# Mutating a nanobody against a methyltransferase DNA-binding domain

The site mixes greasy and charged side chains across helices and loops, so a binder must cover nonpolar surface without stranding the charges beside it. The target is the methylated-DNA-[protein]-cysteine S-methyltransferase DNA binding domain-containing protein of Terasakiispira papahanaumokuakeensis. Every structure and binding outcome here comes from prediction, and none from measurement.

Target: MSPGLARLVEVLALLPPGRLMTYGELARQAALGSPRMSARLLGQLPDRERLPWWRIVNAQRRISEHGAQDEQHQRLAEEGLLPDTRGRYPISAFWP

Starting nanobody: QVQLQESGGGLVQAGGSLRLSCTASGRTDSINVMGWFRQAPGKDREFVAAIGWRTGLTDNAGSVKGRFTISRDNAKNTVYLQMNSLKPEDTAVYYCAALVVSSGDDDGIKWYWGQGTQVTVSS

Backbone model:
Amino acid sequence: MSPGLARLVEVLALLPPGRLMTYGELARQAALGSPRMSARLLGQLPDRERLPWWRIVNAQRRISEHGAQDEQHQRLAEEGLLPDTRGRYPISAFWP
Amino acid sequence: QVQLQESGGGLVQAGGSLRLSCTASGRTDSINVMGWFRQAPGKDREFVAAIGWRTGLTDNAGSVKGRFTISRDNAKNTVYLQMNSLKPEDTAVYYCAALVVSSGDDDGIKWYWGQGTQVTVSS
Repeated sequence: MSPGLARLVEVLALLPPGRLMTYGELARQAALGSPRMSARLLGQLPDRERLPWWRIVNAQRRISEHGAQDEQHQRLAEEGLLPDTRGRYPISAFWP
Repeated sequence: QVQLQESGGGLVQAGGSLRLSCTASGRTDSINVMGWFRQAPGKDREFVAAIGWRTGLTDNAGSVKGRFTISRDNAKNTVYLQMNSLKPEDTAVYYCAALVVSSGDDDGIKWYWGQGTQVTVSS
């Protein structure tokens, strides 16, 4: 596991149910160079069933189109998180 | 293979403070997160606090937020739980835990546990 992926895994392991983070904030917390790096490393996660990739949304507080957006929406709904009519998740859910 | 040794438990009056320590040994370079859980008699084990081994990012359970602080000393492979403003309901056995996330052939999450240390808060 690369050092960057290991740091990203640590951040995800601490991100609680019902809370969200942007790709940019994930990059900042994991000391990655960019939001694009967070997105790339999310695609390399071990244990995608338990590590909460679905709690990461874009800077507009929306789910990005990445091929698993329906699953992401469903997992967030199971945690009590629903978007508004514009697809935006509530600011109050963002962590830390 | 990670082994965890807790210390610092004991009896303390309500309002008092106590610091728990946990030293990791073995394959410590594989650790992703260290943390503390607790179990009161007749209750399920519950999360208390955790810290990212490399990042230093922390998370605390709501019931201890503002009162407990988790920290680490990389050079000693040790995590600490500073417990302030203790209440009788904090009485429990406190377990140190280490989380290892594996990749490759053995993908998965594995938890390692200490033996526990008793914390008793008297009124």

Numbering is sequential along each chain rather than by an antibody scheme. Mutations are always in the binder, and each candidate is built on the running best, initially the starting nanobody.

## Candidate 1: T55S

The T55S variant's engagement with the target likely fades sharply. In CDR2, T55 packs against target R7 and E10 and hydrogen-bonds to E10 through backbone and side chain. Serine keeps the hydroxyl, yet no reliable complex emerges, suggesting that threonine's methyl helps with packing or with orienting that hydroxyl.

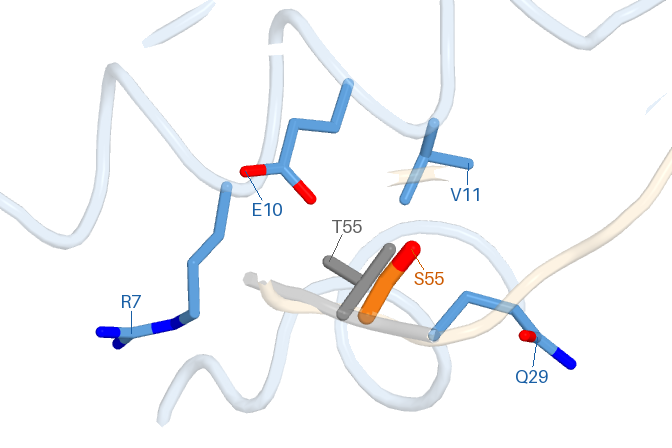
T55S near target R7, E10, V11 and Q29, with the old side chain gray, the new one orange and target residues blue. Only one of the repeated predictions is pictured each time, with dashes for its possible hydrogen bonds; only those that persist from model to model count as bonds in the text.

## Candidate 2: A50I

Here A50I is examined, and predicted binding is greatly diminished. A50 in CDR2 only grazes target L14. Isoleucine might seem a natural partner for leucine, but the variant cannot be placed with confidence, perhaps because the larger side chain lacks room.

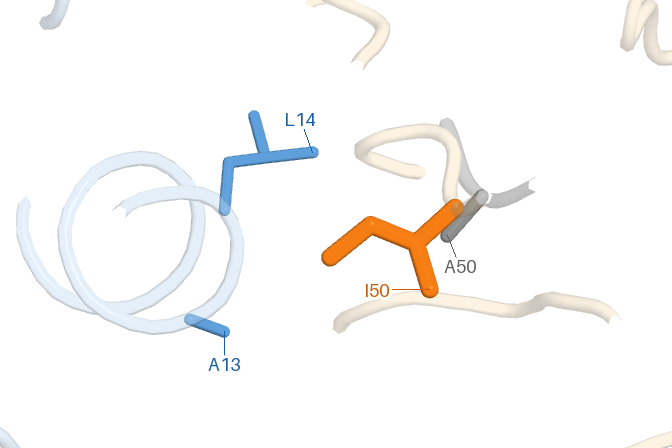
A50I beside target A13 and L14.

## Candidate 3: T55P

Variant T55P is predicted to be strongly affinity-lowering. Proline has neither the hydroxyl nor the backbone NH that threonine can offer target E10, and it constrains the loop. Either effect could explain why no dependable binding mode appears.

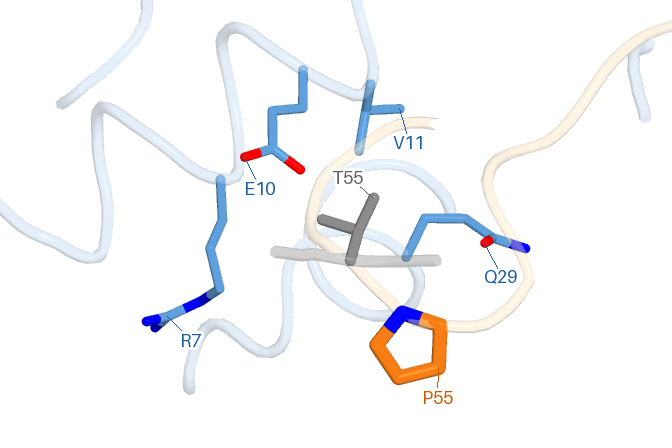
T55P laid onto the earlier design's pose, near target R7, E10, V11 and Q29.

## Candidate 4: L57V, S103V, I109T

In prediction, this form performs better than the running best. In CDR2, V57 keeps leucine's contact with target L14 but gives up V11 and W95. In CDR3, V103 packs against target M1 and P46, which serine only brushed.

T109 trades isoleucine's packing on target D47, R50 and L51 for a side-chain hydrogen bond to D47, keeping the backbone bond. Binder V101 also reaches target L51. Valine suits a nonpolar patch and a hydroxyl suits a carboxylate, but credit cannot be divided. All three mutations carry forward.

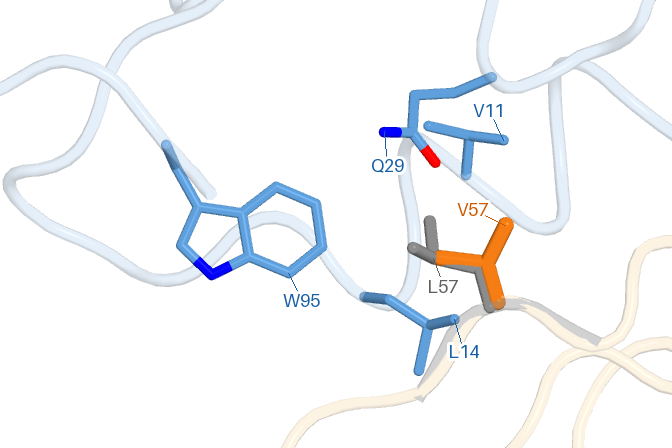
L57V among target V11, L14, Q29 and W95.

## Candidate 5: G52S, T55D, S102V

Computed for this trio: much weaker binding, with no trustworthy complex. G52 in CDR2 lies lightly against target E10 and L14, while S102 in CDR3 skims P46. Aspartate at 55 would put a negative charge beside target E10, a plausible liability, though the other mutations may contribute.

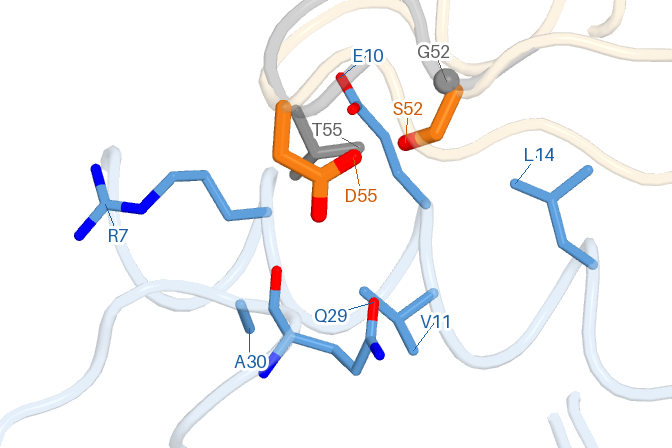
T55D and G52S laid onto the earlier design's pose, near target R7, E10, V11 and L14.

## Candidate 6: W111D

The W111D variant's engagement likely intensifies. The CDR3 tryptophan has no stable target contact, whereas aspartate forms a salt bridge with target R50, the probable source of the gain. Elsewhere, binder V33 packs on target E10, binder D59 hydrogen-bonds to target W95, and binder V101 reaches target M1. W111D joins the running best.

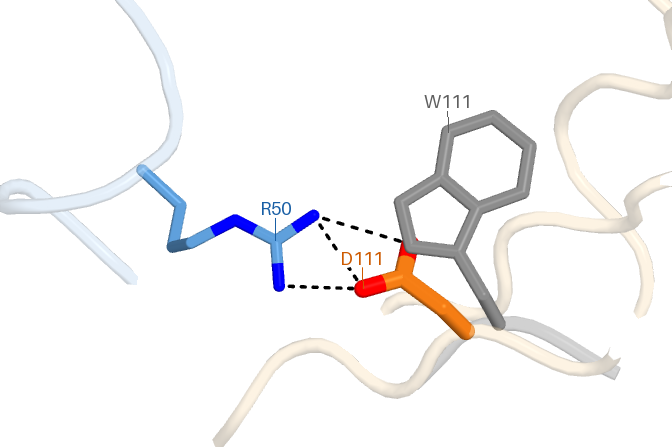
W111D beside target R50.

## Candidate 7: D105S

With D105S, predicted binding is essentially unaffected. Neither aspartate nor serine at this CDR3 position holds a contact with the target, so the charge appears dispensable. The running best keeps D105.

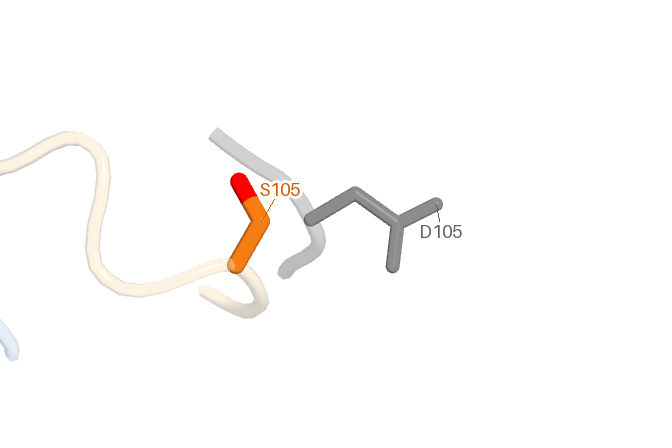
D105S, with no target residue close enough to be drawn.

## Candidate 8: R54Y, T55D, D59V

This CDR2 variant is predicted to be severely affinity-lowering, and its placement is unreliable. The mutations remove the charge with which R54 pairs to target E10, set an acid beside that glutamate, and take away the group with which D59 hydrogen-bonds to target W95. Each is a plausible cost, but none is isolated.

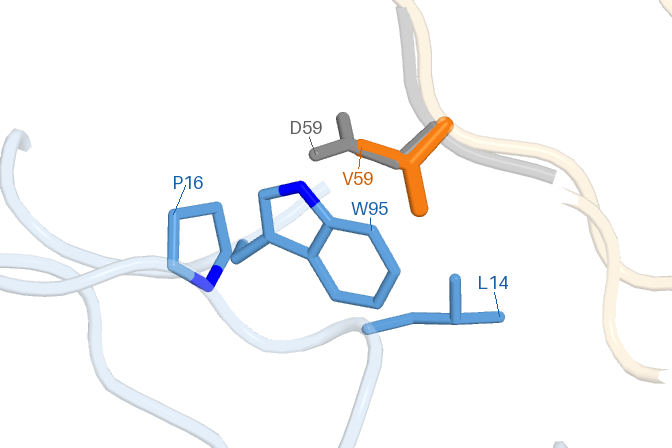
D59V laid onto the earlier design's pose, near target L14, P16 and W95.

## Candidate 9: D59S

The D59S form is expected to outperform the running best. Aspartate packs on and hydrogen-bonds to target W95. Serine instead packs on target L14 and hydrogen-bonds to its backbone. A small, neutral hydroxyl probably sits more comfortably than a carboxylate beside this nonpolar surface. D59S carries forward.

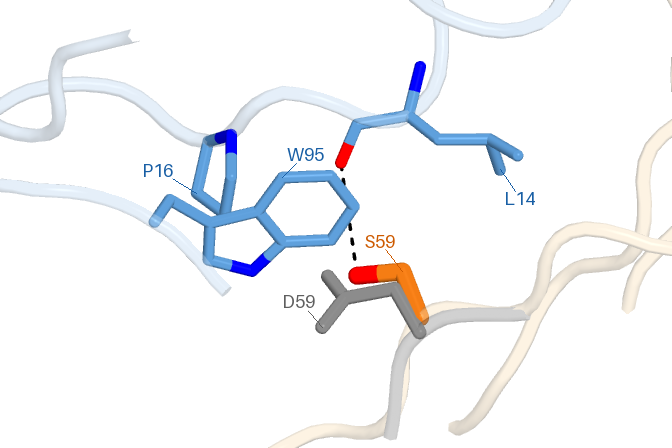
D59S near target L14, P16 and W95.

## Candidate 10: G52R

Computed for G52R: far weaker binding. Arginine could in principle pair with target E10, but no convincing complex forms. Glycine already touches target E10 and L14 lightly without a side chain, so there is probably little space for one.

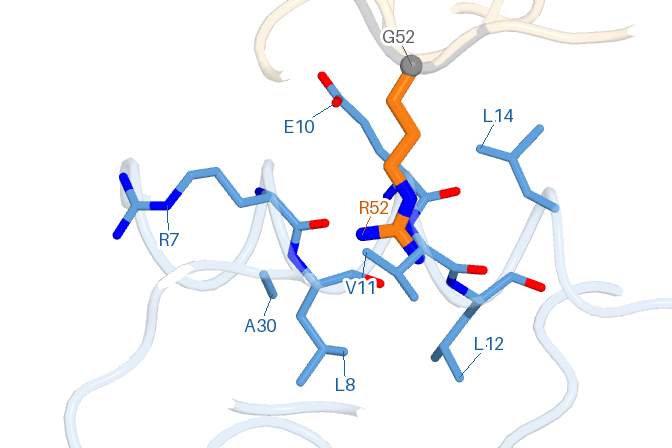
G52R laid onto the earlier design's pose, near target R7, E10, V11 and L14.

## Candidate 11: R54Y, S102Y, V103L

This variant's engagement likely fades. Y54 keeps the backbone hydrogen bond and packing with target E10 but loses the salt bridge and the contact with A6. Y102 finds no lasting partner, and L103 holds target M1 but not P46. Binder V101 also leaves target V9 and L51.

Binder N32 gains contacts with target A6 and E10, and binder S59 with target W95, but these apparently do not compensate. No single mutation can be blamed.

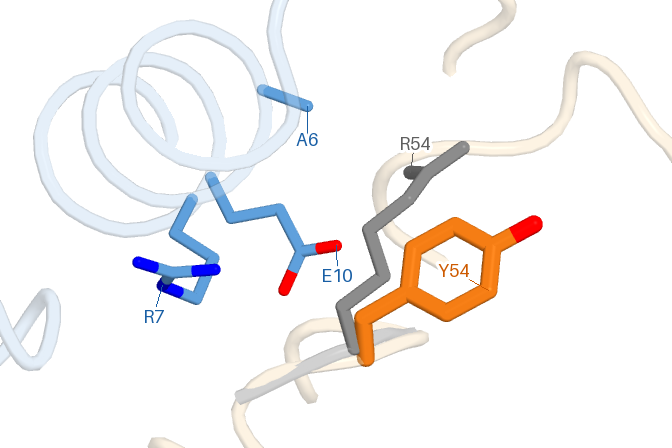
R54Y beside target A6, R7 and E10.

## Candidate 12: V33Y, G52H, T55V

With these mutations, modelled binding is heavily diminished and no credible complex remains. Rings replace G52 and the CDR1 residue V33, both next to target E10, while valine copies the shape of T55 without its hydroxyl. Crowding and lost hydrogen bonding are both possible causes.

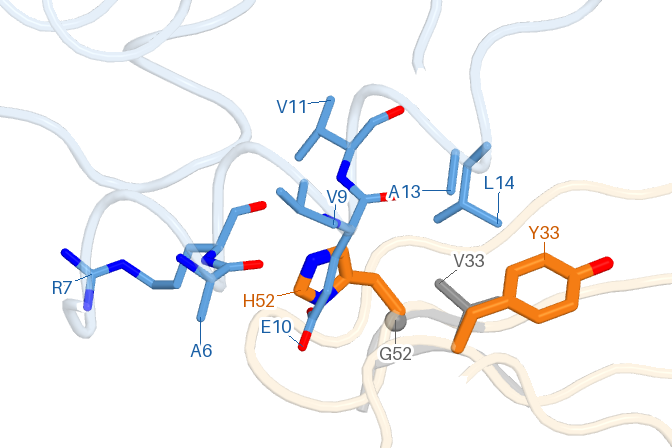
V33Y and G52H laid onto the earlier design's pose, near target E10, A13 and L14.

## Candidate 13: V57S

Variant V57S is predicted to be affinity-lowering. Valine packs against target L14, while serine makes only glancing contact with L14 and Q29. The small polar side chain probably covers the leucine too poorly.

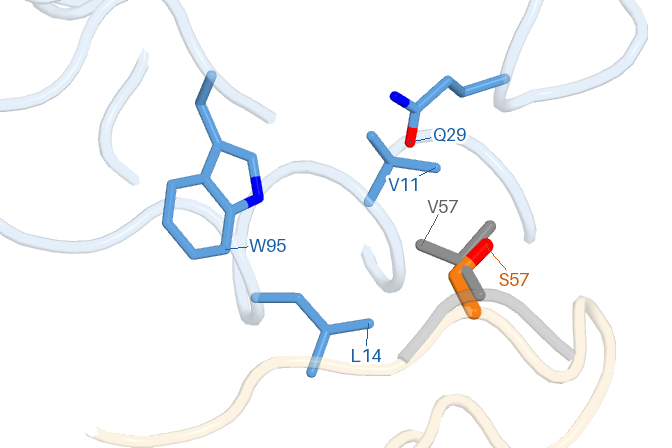
V57S among target V11, L14, Q29 and W95.

## Candidate 14: W53V, V57S, G108Y

This form is expected to perform worse than the running best. V53 in CDR2 preserves the backbone hydrogen bond to target E10. Y108 in CDR3 makes no stable contact where glycine brushed target D47, and binder V101 loses target L51. S57 again loosens from target L14. Since V57S is unfavorable alone, the effects of the other two remain unclear.

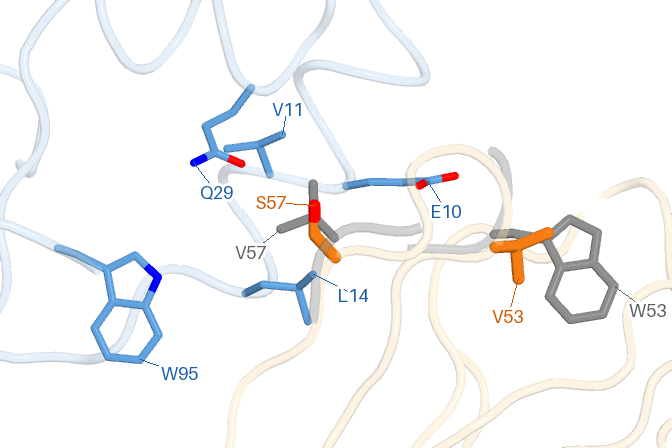
V57S and W53V near target E10, V11, L14 and W95.

## Candidate 15: V33I

Computed for V33I: roughly unaltered binding. Isoleucine extends valine's packing on target E10 to A13 and L14, while binder V101 loses target L51. The gain and loss may cancel, and V33 stays.

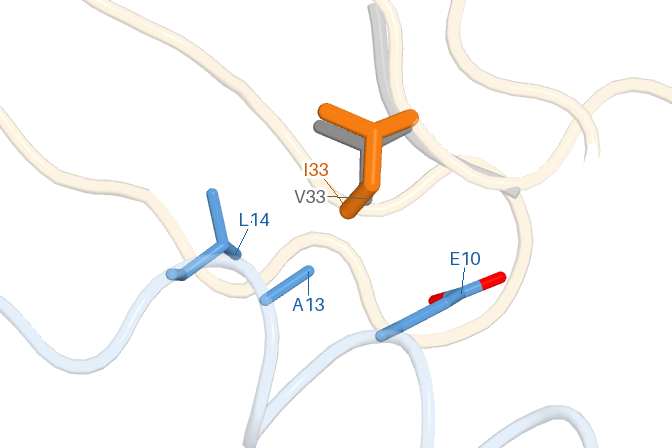
V33I against target E10, A13 and L14.

## Candidate 16: D111Y

The D111Y variant's engagement likely weakens. The salt bridge to target R50 disappears, and tyrosine, like the original tryptophan, settles on nothing. Binder T109 gains a backbone hydrogen bond to target D47, apparently too little to offset this. Both aromatics trail aspartate, pointing to charge as what matters here.

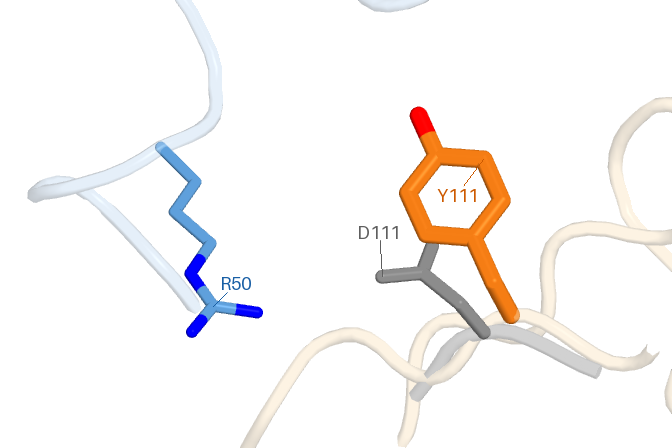
D111Y beside target R50.

## Candidate 17: A50K, S59I, S102D

Here predicted binding is greatly diminished. K50 packs on target L14 and hydrogen-bonds to the backbone of A13 and L14. I59 gives up serine's hydrogen bond but packs on target L14, P16 and W95. D102 loses serine's faint touch on target M1 and P46, and binder T109 gains a backbone hydrogen bond to target R50.

These contacts do not explain so large a drop. Burying the lysine's charge is one possible cost, though it is not tested alone.

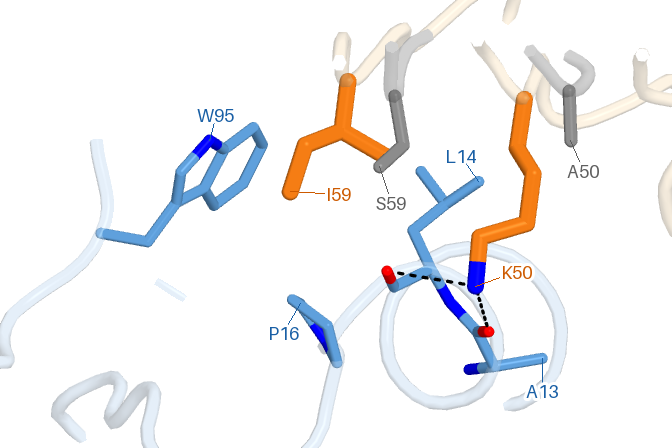
S59I and A50K near target A13, L14, P16 and W95.

## What the predictions favor

The best design overall is candidate 9, carrying L57V, D59S, S103V, I109T and W111D. Its predicted binding is far better than the starting nanobody's, and its interface is modelled with confidence.

Final nanobody: QVQLQESGGGLVQAGGSLRLSCTASGRTDSINVMGWFRQAPGKDREFVAAIGWRTGVTSNAGSVKGRFTISRDNAKNTVYLQMNSLKPEDTAVYYCAALVVSVGDDDGTKDYWGQGTQVTVSS

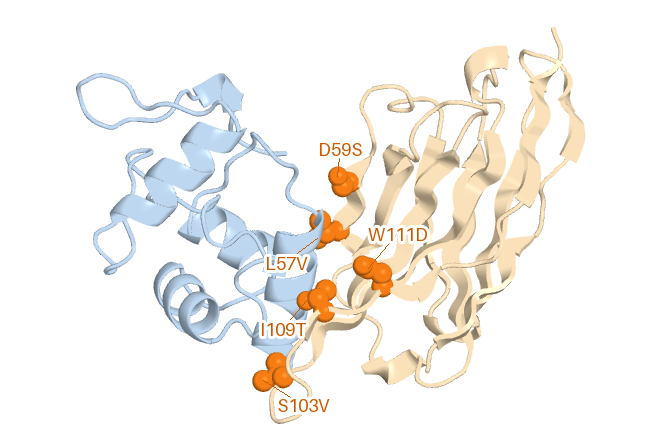
The whole final complex, with the target pale blue, the binder pale orange and side chains that differ from the start as orange spheres.

The predictions favor a CDR2 built around target E10: a backbone hydrogen bond from position 53, a salt bridge from R54 and a hydroxyl from T55, with CDR1's V33 or an isoleucine packed alongside. At target L14, they favor a compact nonpolar residue at binder position 57 and a serine at 59 that bonds to the target backbone.

In CDR3, V101 and V103 cover target M1 and P46, with V101 also reaching V9 and L51, and D107 resting on P46. The charged edge suits a hydroxyl at binder position 109 for target D47 and an acid at 111 for target R50. Binder position 105 tolerates losing its charge.

The predictions argue against replacing T55, even with serine, against bulk at binder positions 50 and 52, and against serine at 57 or an aromatic at 111. They favor matching each side chain to the local space and charge over simply adding contacts.